# An antibody Fv against a tubulin-folding cofactor D-like protein

Target, from Solanaceae (possibly one domain of the protein): MEAQTAVFCSSDLEALSTKLKRSKDFLKLYAGITKLGDISSMSEPISIQAFSHLLTLLTHRYPKIRKVSAEQVYIVLLQNDTLVPRDKLEKALEIISETCWEGDVKEAKGKRLELCAMCNLDVDTYQMVRSGAELTCRL

Starting Fv: VH: DVHLQESGPGLVKPSQSLSLTCYVTGYSIEMFLRKTWIRQFPGNKLEWMGYISLTGSKNYNPSLKNRISITRDTSKNQFFLKLNSVTAEDTASYYCAALVMLPGRLKDYWGQGTTLTVSS VL: QIVLTQSPAIMSASPGEKVTLTCSASSTLKNNKFYWYQQKPGSSPKLWIYSTSNLASGVPARFSGSGSGTSYSLTISSLEAEDGASYFCHQRNNGPYTFGGGTKLEIK

This is the structural model for those sequences.
């Protein structure tokens, strides 16, 4: 996908996220996770929206999808230094690397919440979730 | 493939310093959360010596903290151990190790080890 | 410093037997800070079980880990010849990080 340079709009991103939640096709899921990772390394505001969707996949019903999503989160945090404060980066990466994402989904949910609490989001530039702080990482 | 290999002098005299290098291929050490040194004494006892983290923070075994220095050079893809004022009790096999985060690859990477003898 | 005690230092068992190795900690550990390593002669230690109960990549399903607090175990449900090795417990709960003295598992 080396020729893809198009800028996603927010509605295209929501459509991708919806497909990833419903799909049973692991190849499409893997490709979508990679796409969310690529977008998460781009400029604000789309990068933050994509990252928020990527974080929700850490609790996906399929264990392998949780694993692949965690791999992508790790890479994104190294590529985009605005997502987590520098003094929290090591702790965030430690959480990702030490969690068994293919294991108990209850543990994955707890670890996702810890990661979300560390996210350095500029609330002034990003929209809140429809039912509260669900769309963006809650701090 | 990620590969770690230790290199050092093999023999050091008492009261001198030992210096070891961990050579890394197949991945950038900037991706390693903790660049770690571990040694194994005759009789197989393992001792964690310390690490330098991804951001440059250092964490040393207190029994060594006045003698140990761990550093890195990301441009060479290497990290280093220096241990000052060695004695015969520092004779051991020395391992470099790294944690590479990819959840489906939850394992440490270890070098093959290098034996260091402290002898007159 | 947290002391990890493994007993016995040497254990023998036959192929097909169930084997349990134990590790006792001098103070309570968090389960996500407890690990097992396998080491064969002439090789470096290999991460075998992480976070008390999760198998590292490539570890056979006959291995399992359990425990909490100060008491941990590694179990092999049906011993195979290639399982002969030294097994070390390890904690990263508090610095300095420490290893147990190891149990050498010998195959009869």
């Amino acid at each position: 996908m080396e020729a893809q340079t198009a800028v996603f709009c927010s509605s295209d991103l929501e459509a991708l996220s919806t497909k990833l939640k419903r799909s049973k096709d692991f190849l499409k899921l893997y490709a979508g996770i990679t796409k969310l990772g690529d977008i998460s390394s781009m400029s604000e505001p789309i990068s933050i929206q994509a990252f928020s969707h990527l974080l929700t996949l850490l609790t996906h019903r399929y264990p392998k999808i949780r694993k692949v999503s965690a791999e992508q989160v790790y890479i994104v945090l190294l590529q985009n230094d605005t997502l987590v404060p520098r003094d929290k980066l090591e702790k965030a990466l430690e959480i990702i690397s030490e969690t068994c994402w293919e294991g108990d989904v209850k543990e994955a949910k707890g670890k996702r919440l810890e990661l979300c609490a560390m996210c350095n989001l500029d609330v002034d530039t990003y929209q809140m979730v429809r039912s509260g702080a669900e769309l963006t990482c809650r701090l | 493939d990620v590969h770690l290999q230790e290199s050092g002098p093999g023999l050091v005299k008492p009261s001198q310093s030992l210096s070891l290098t961990c050579y890394v291929t197949g991945y950038s050490i900037e991706m390693f959360l903790r660049k770690t040194w571990i040694r194994q004494f005759p009789g197989n006892k393992l001792e964690w010596m310390g690490y330098i983290s991804l951001t440059g923070s250092k964490n040393y075994n207190p029994s060594l903290k006045n003698r140990i220095s761990i550093t890195r050079d990301t441009s060479k893809n290497q990290f280093f151990l220096k241990l000052n004022s060695v004695t015969a009790e520092d004779t051991a096999s020395y391992y470099c190790a790294a944690l590479v985060m990819l959840p489906g690859r939850l394992k440490d990477y270890w070098g093959q080890g290098t034996t260091l003898t402290v002898s007159s | 410093q947290i002391v990890l005690t493994q007993s016995p230092a040497i254990m023998s068992a036959s192929p097909g037997e169930k084997v349990t190795l134990t590790c006792s900690a001098s103070s309570t550990l968090k389960n996500n800070k407890f690990y097992w390593y396998q080491q064969k002669p002439g090789s470096s230690p290999k991460l075998w079980i992480y976070s008390t109960s999760n198998l590292a990549s490539g570890v056979p399903a006959r291995f399992s880990g359990s425990g909490s607090g100060t008491s941990y175990s590694l179990t092999i449900s049906s011993l195979e010849a290639e399982d002969g090795a030294s097994y070390f417990c390890h904690q990263r709960n508090n610095g300095p990080y420490t290893f147990g003295g190891g149990t050498k598992l010998e195959i009869k």

The site is a largely helical surface where target A70, Y74, I75, L78, L89, L93 and I96 lie among the acidic E71, E90, E94 and E98, with a loop carrying C100 alongside. Binder residues are marked HC (heavy chain) or LC (light chain) and numbered sequentially along each chain; unmarked residues are the target's. All structures and changes in binding here are predictions, not measurements.

## HC R34L and LC Y35F

This candidate is expected to reduce affinity sharply. HC R34 in CDR-H1 starts out salt-bridged to E94 and E98, while LC Y35 in CDR-L1 only grazes E98. The variant cannot be placed reliably, but losing a positive charge beside these glutamates is a plausible cost.

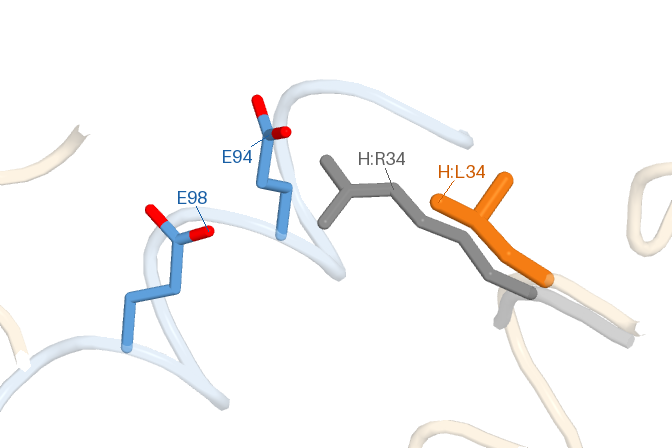
HC R34L near E94 and E98, with the old side chain gray, the new one orange and target residues blue. Only one of the repeated predictions is pictured each time, with dashes for its possible hydrogen bonds; a bond that most other predictions lack is treated as absent in the text.

## HC L33W

Tryptophan here is expected to reduce affinity. Like the CDR-H1 leucine, it rests against E90, L93 and E94. Elsewhere, HC M101 gains a backbone hydrogen bond to S97 and LC Y50 leaves C100, so the bulky ring may shift the fit.

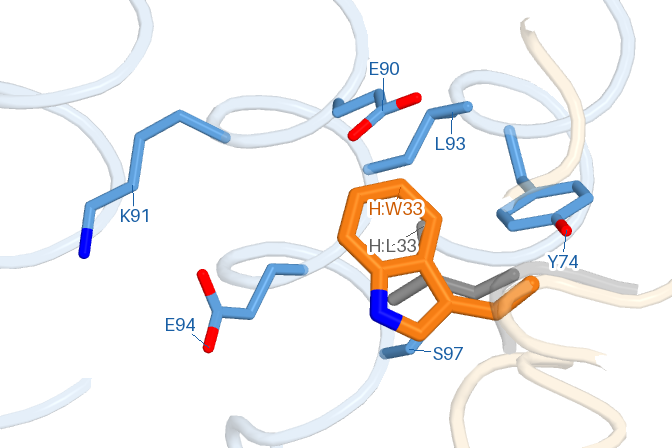
HC L33W with E90, L93 and E94.

## HC T55F and HC R105Q

Together these mutations are expected to enhance affinity. In CDR-H2, HC T55 hydrogen-bonds to E90, whereas the phenylalanine lies against R86 and L89, and HC L33 gains a backbone hydrogen bond to Y74. HC 105 in CDR-H3 has no lasting contact either way. Added nonpolar burial may help, though the two effects cannot be separated. Both mutations are kept.

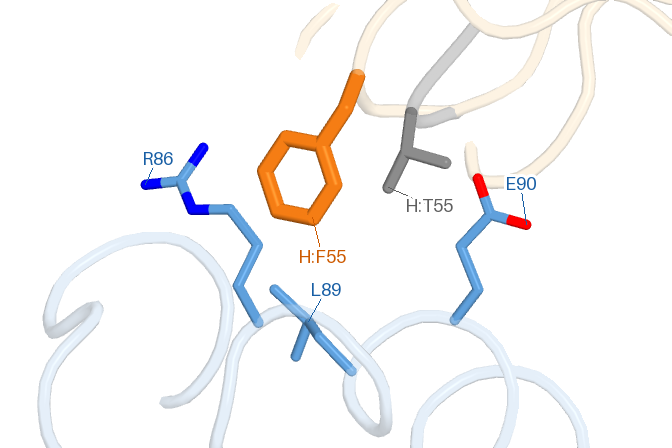
HC T55F with R86, L89 and E90.

## HC L33P and LC Y50A

Affinity is expected to fall steeply relative to the best design so far. No dependable complex emerges. Proline lacks the amide hydrogen that HC L33 may use in bonding to Y74, and alanine removes the framework ring that touches C100; either could matter.

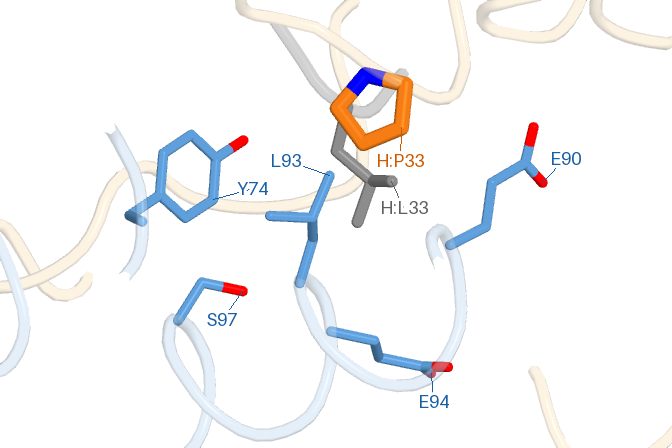
HC L33P with Y74, E90, L93 and E94.

## HC S53F

This mutation is expected to reduce affinity greatly. The CDR-H2 serine hydrogen-bonds to E90. Phenylalanine cannot do so and may not fit, although its placement is too uncertain to tell.

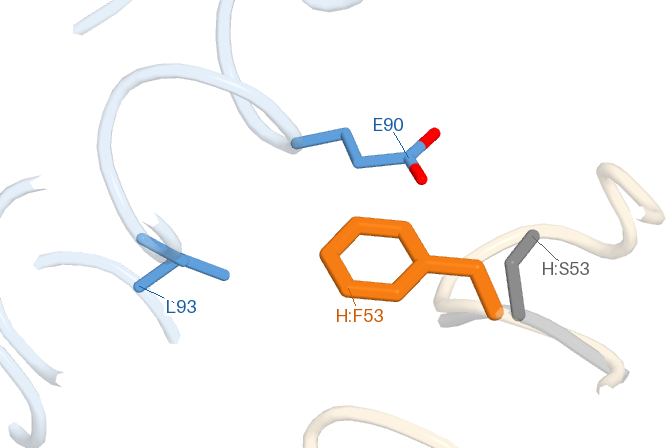
HC S53F with E90 and L93.

## HC L54V and LC K33Y

This pair is expected to enhance affinity substantially. LC K33 in CDR-L1 forms salt bridges with E94 and E98 but sits near the like-charged K91. Tyrosine lies against both glutamates and hydrogen-bonds to E94, presumably without that repulsion.

In CDR-H2, the shorter HC V54 retains L78 but gives up L89 and E90, while HC F55 trades R86 for L93 and HC S57 bonds to E90. The credit cannot be divided, and both mutations carry forward.

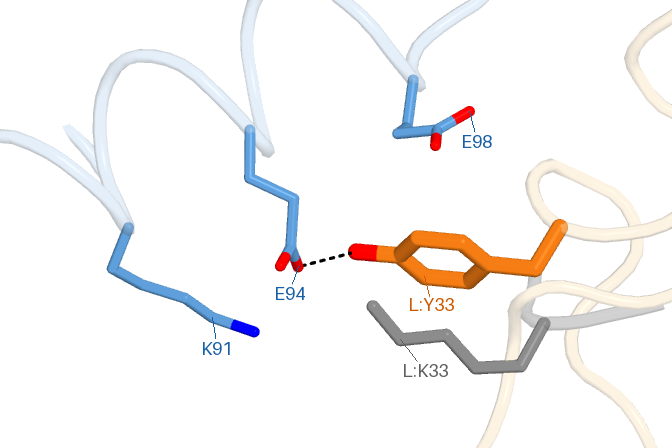
LC K33Y with K91, E94 and E98.

## HC L33F and LC R92K

These are expected to leave affinity about the same. HC F33 preserves the leucine's contacts and adds E90, and lysine in CDR-L3 preserves the salt bridge to E98. HC R34 exchanges E98 for E90. The changes may balance, and neither is kept.

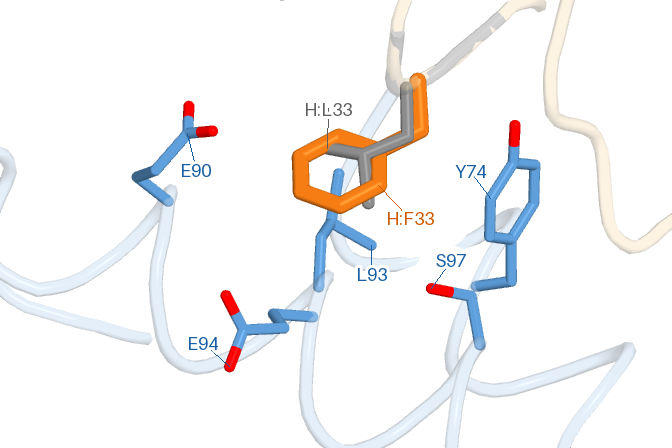
HC L33F with Y74, E90, L93 and E94.

## HC L102F and LC Y33R

Here the expected reduction in affinity is large. HC 102 in CDR-H3 moves from Y74 to E71. LC R33 replaces the tyrosine's contacts with salt bridges to E94 and E98, while HC R34 loses E98. Restoring a positive charge near K91 may be unfavorable, but the CDR-H3 change could also be responsible.

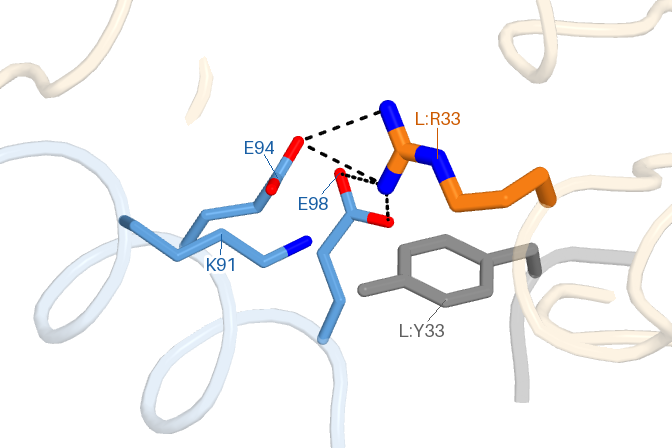
LC Y33R with K91, E94 and E98.

## HC S53T and LC Y35F

The candidate is expected to reduce affinity markedly. Threonine maintains the serine's bond to E90, but LC Y35 now hydrogen-bonds to E98, and phenylalanine loses that contact. HC M101 also leaves A70 and E71. Both candidates containing LC Y35F fare poorly, which suggests the hydroxyl matters, though neither isolates it.

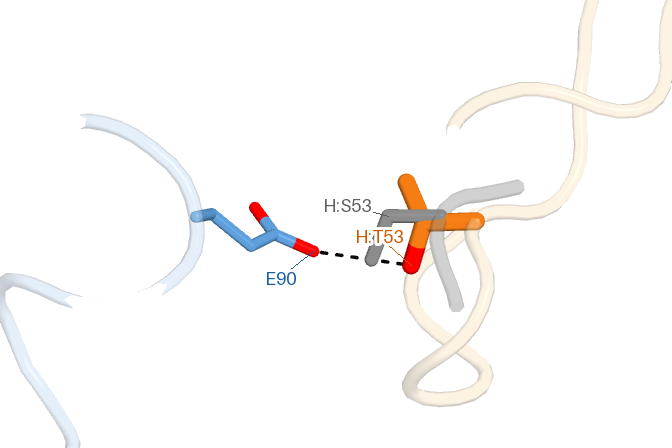
HC S53T with E90.

## HC M31S and HC L33I

A large drop in affinity is expected from these CDR-H1 mutations. Both original residues bond to Y74 through the backbone; HC M31 also reaches L78, and HC L33 touches Y74, L93 and E94. The variant's position is unresolved, but serine may be too short, and isoleucine's branch may distort the loop.

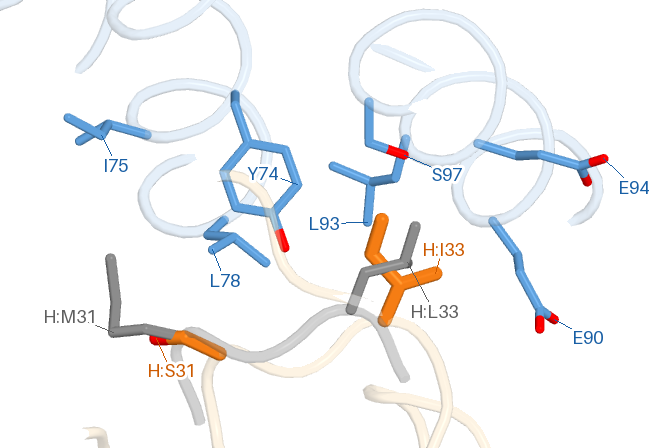
HC M31S and HC L33I with Y74, L78, L93 and E94.

## HC P103G

Glycine is expected to enhance affinity. The CDR-H3 proline leans on E71 and I75; once it is replaced, the backbones of HC G103 and HC G104 hydrogen-bond to E71. HC V100 reaches Y74 and HC L106 reaches S97. A freed amide and a more flexible loop probably outweigh the losses, including the HC R34 salt bridge to E98. This becomes the best design so far.

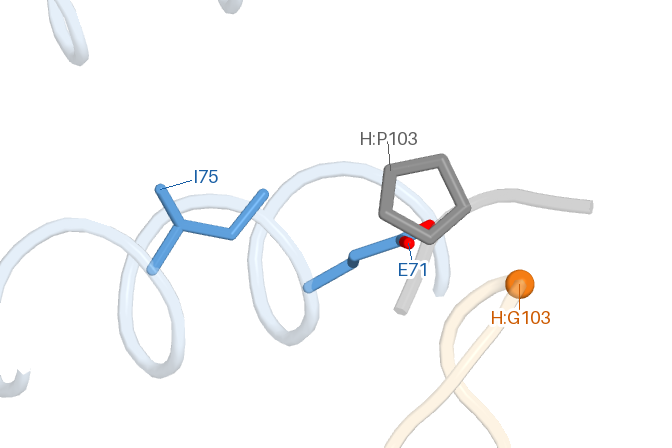
HC P103G with E71 and I75.

## HC M101V and LC Y33Q

These mutations are expected to reduce affinity severely, and the complex cannot be modelled with confidence. HC M101 in CDR-H3 spans A70, E71, Y74, I96 and S97, a reach valine probably cannot match. Glutamine also removes the LC ring that rests on E94.

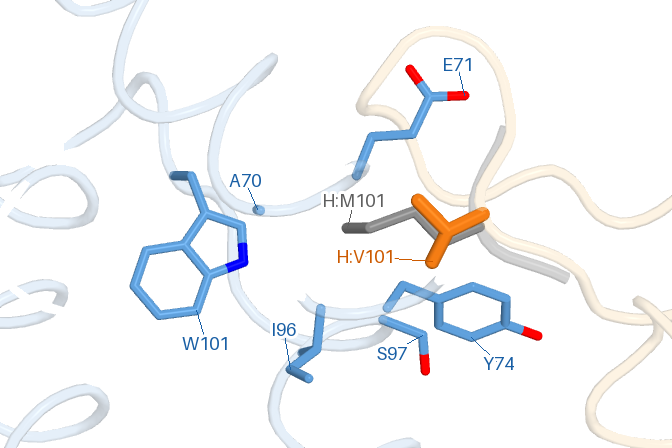
HC M101V with A70, E71, Y74, I96 and S97.

## HC F32R

Arginine is expected to reduce affinity considerably. HC F32 only brushes Y74 and the variant has no trustworthy placement, so contacts do not explain the result. The phenylalanine may support the shape of CDR-H1.

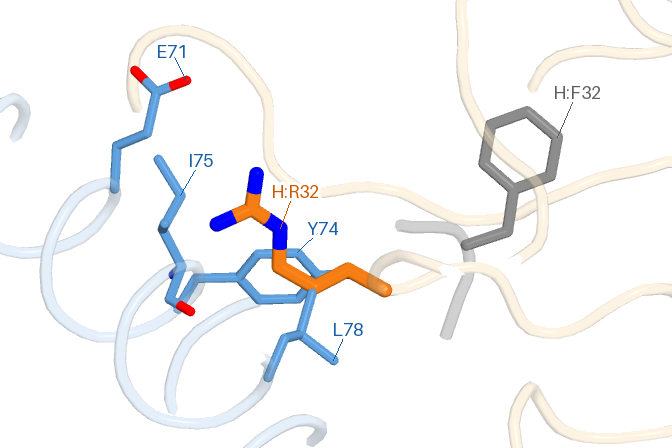
HC F32R, overlaid on the earlier design's pose, with E71, Y74, I75 and L78.

## HC L33Y and HC Y51Q

Little change in affinity is expected. HC Y33 adds contacts with Y74 and S97 and a hydrogen bond to E98, while HC 51 in CDR-H2 stays marginal to E90. However, HC F55 loses E90 and L93, and HC S57 loses E90, perhaps cancelling the gains. Neither mutation is kept.

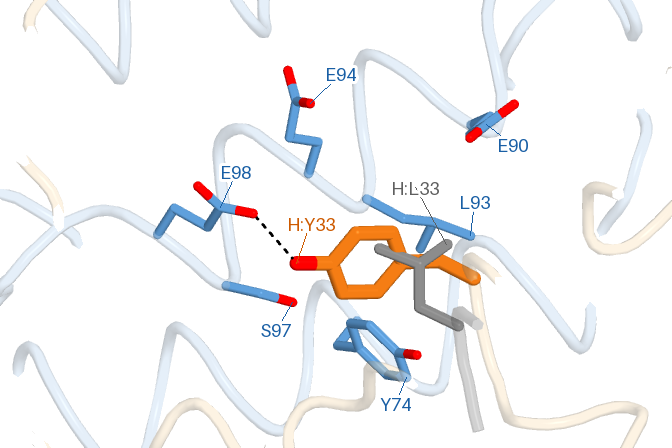
HC L33Y with Y74, L93, E94, S97 and E98.

## The final design

The best design overall carries HC L54V, T55F, P103G and R105Q with LC K33Y. Its interface is confidently modelled, and it is expected to have much higher affinity than the starting Fv.

Final Fv: VH: DVHLQESGPGLVKPSQSLSLTCYVTGYSIEMFLRKTWIRQFPGNKLEWMGYISVFGSKNYNPSLKNRISITRDTSKNQFFLKLNSVTAEDTASYYCAALVMLGGQLKDYWGQGTTLTVSS VL: QIVLTQSPAIMSASPGEKVTLTCSASSTLKNNYFYWYQQKPGSSPKLWIYSTSNLASGVPARFSGSGSGTSYSLTISSLEAEDGASYFCHQRNNGPYTFGGGTKLEIK

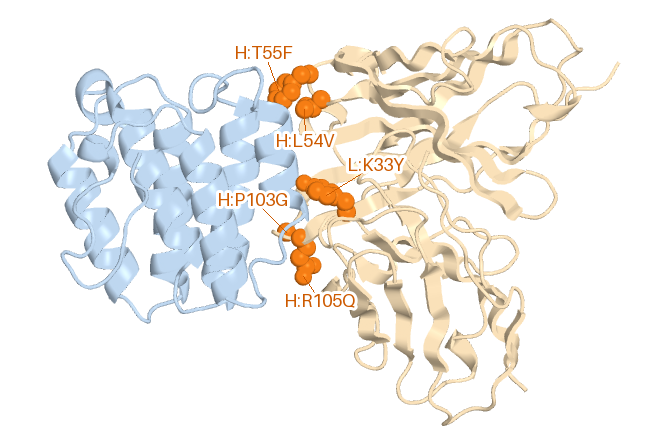
The final complex, with the target pale blue, the binder pale orange and the mutated side chains as orange spheres.

## What the target wants

The predictions favor nonpolar side chains along the hydrophobic stretch: HC M31 and V54 at L78, HC F55 at L89 and L93, and a long HC M101 across A70, Y74 and I96. LC Y50 and N54 meet C100. Leucine suffices at HC 33, where phenylalanine and tyrosine appear tolerated but tryptophan does not.

The glutamates favor well-placed polar partners: the HC G103 and G104 backbone for E71, HC S57 for E90, HC R34 and LC Y33 for E94, and LC Y35 and R92 for E98.

The predictions argue against proline at HC 103, phenylalanine at HC 53 and arginine at HC 32. Paired mutations suggest, less firmly, avoiding positive charge at LC 33, loss of the HC R34 charge or LC Y35 hydroxyl, shorter side chains at HC 31 or 101, and proline or isoleucine at HC 33.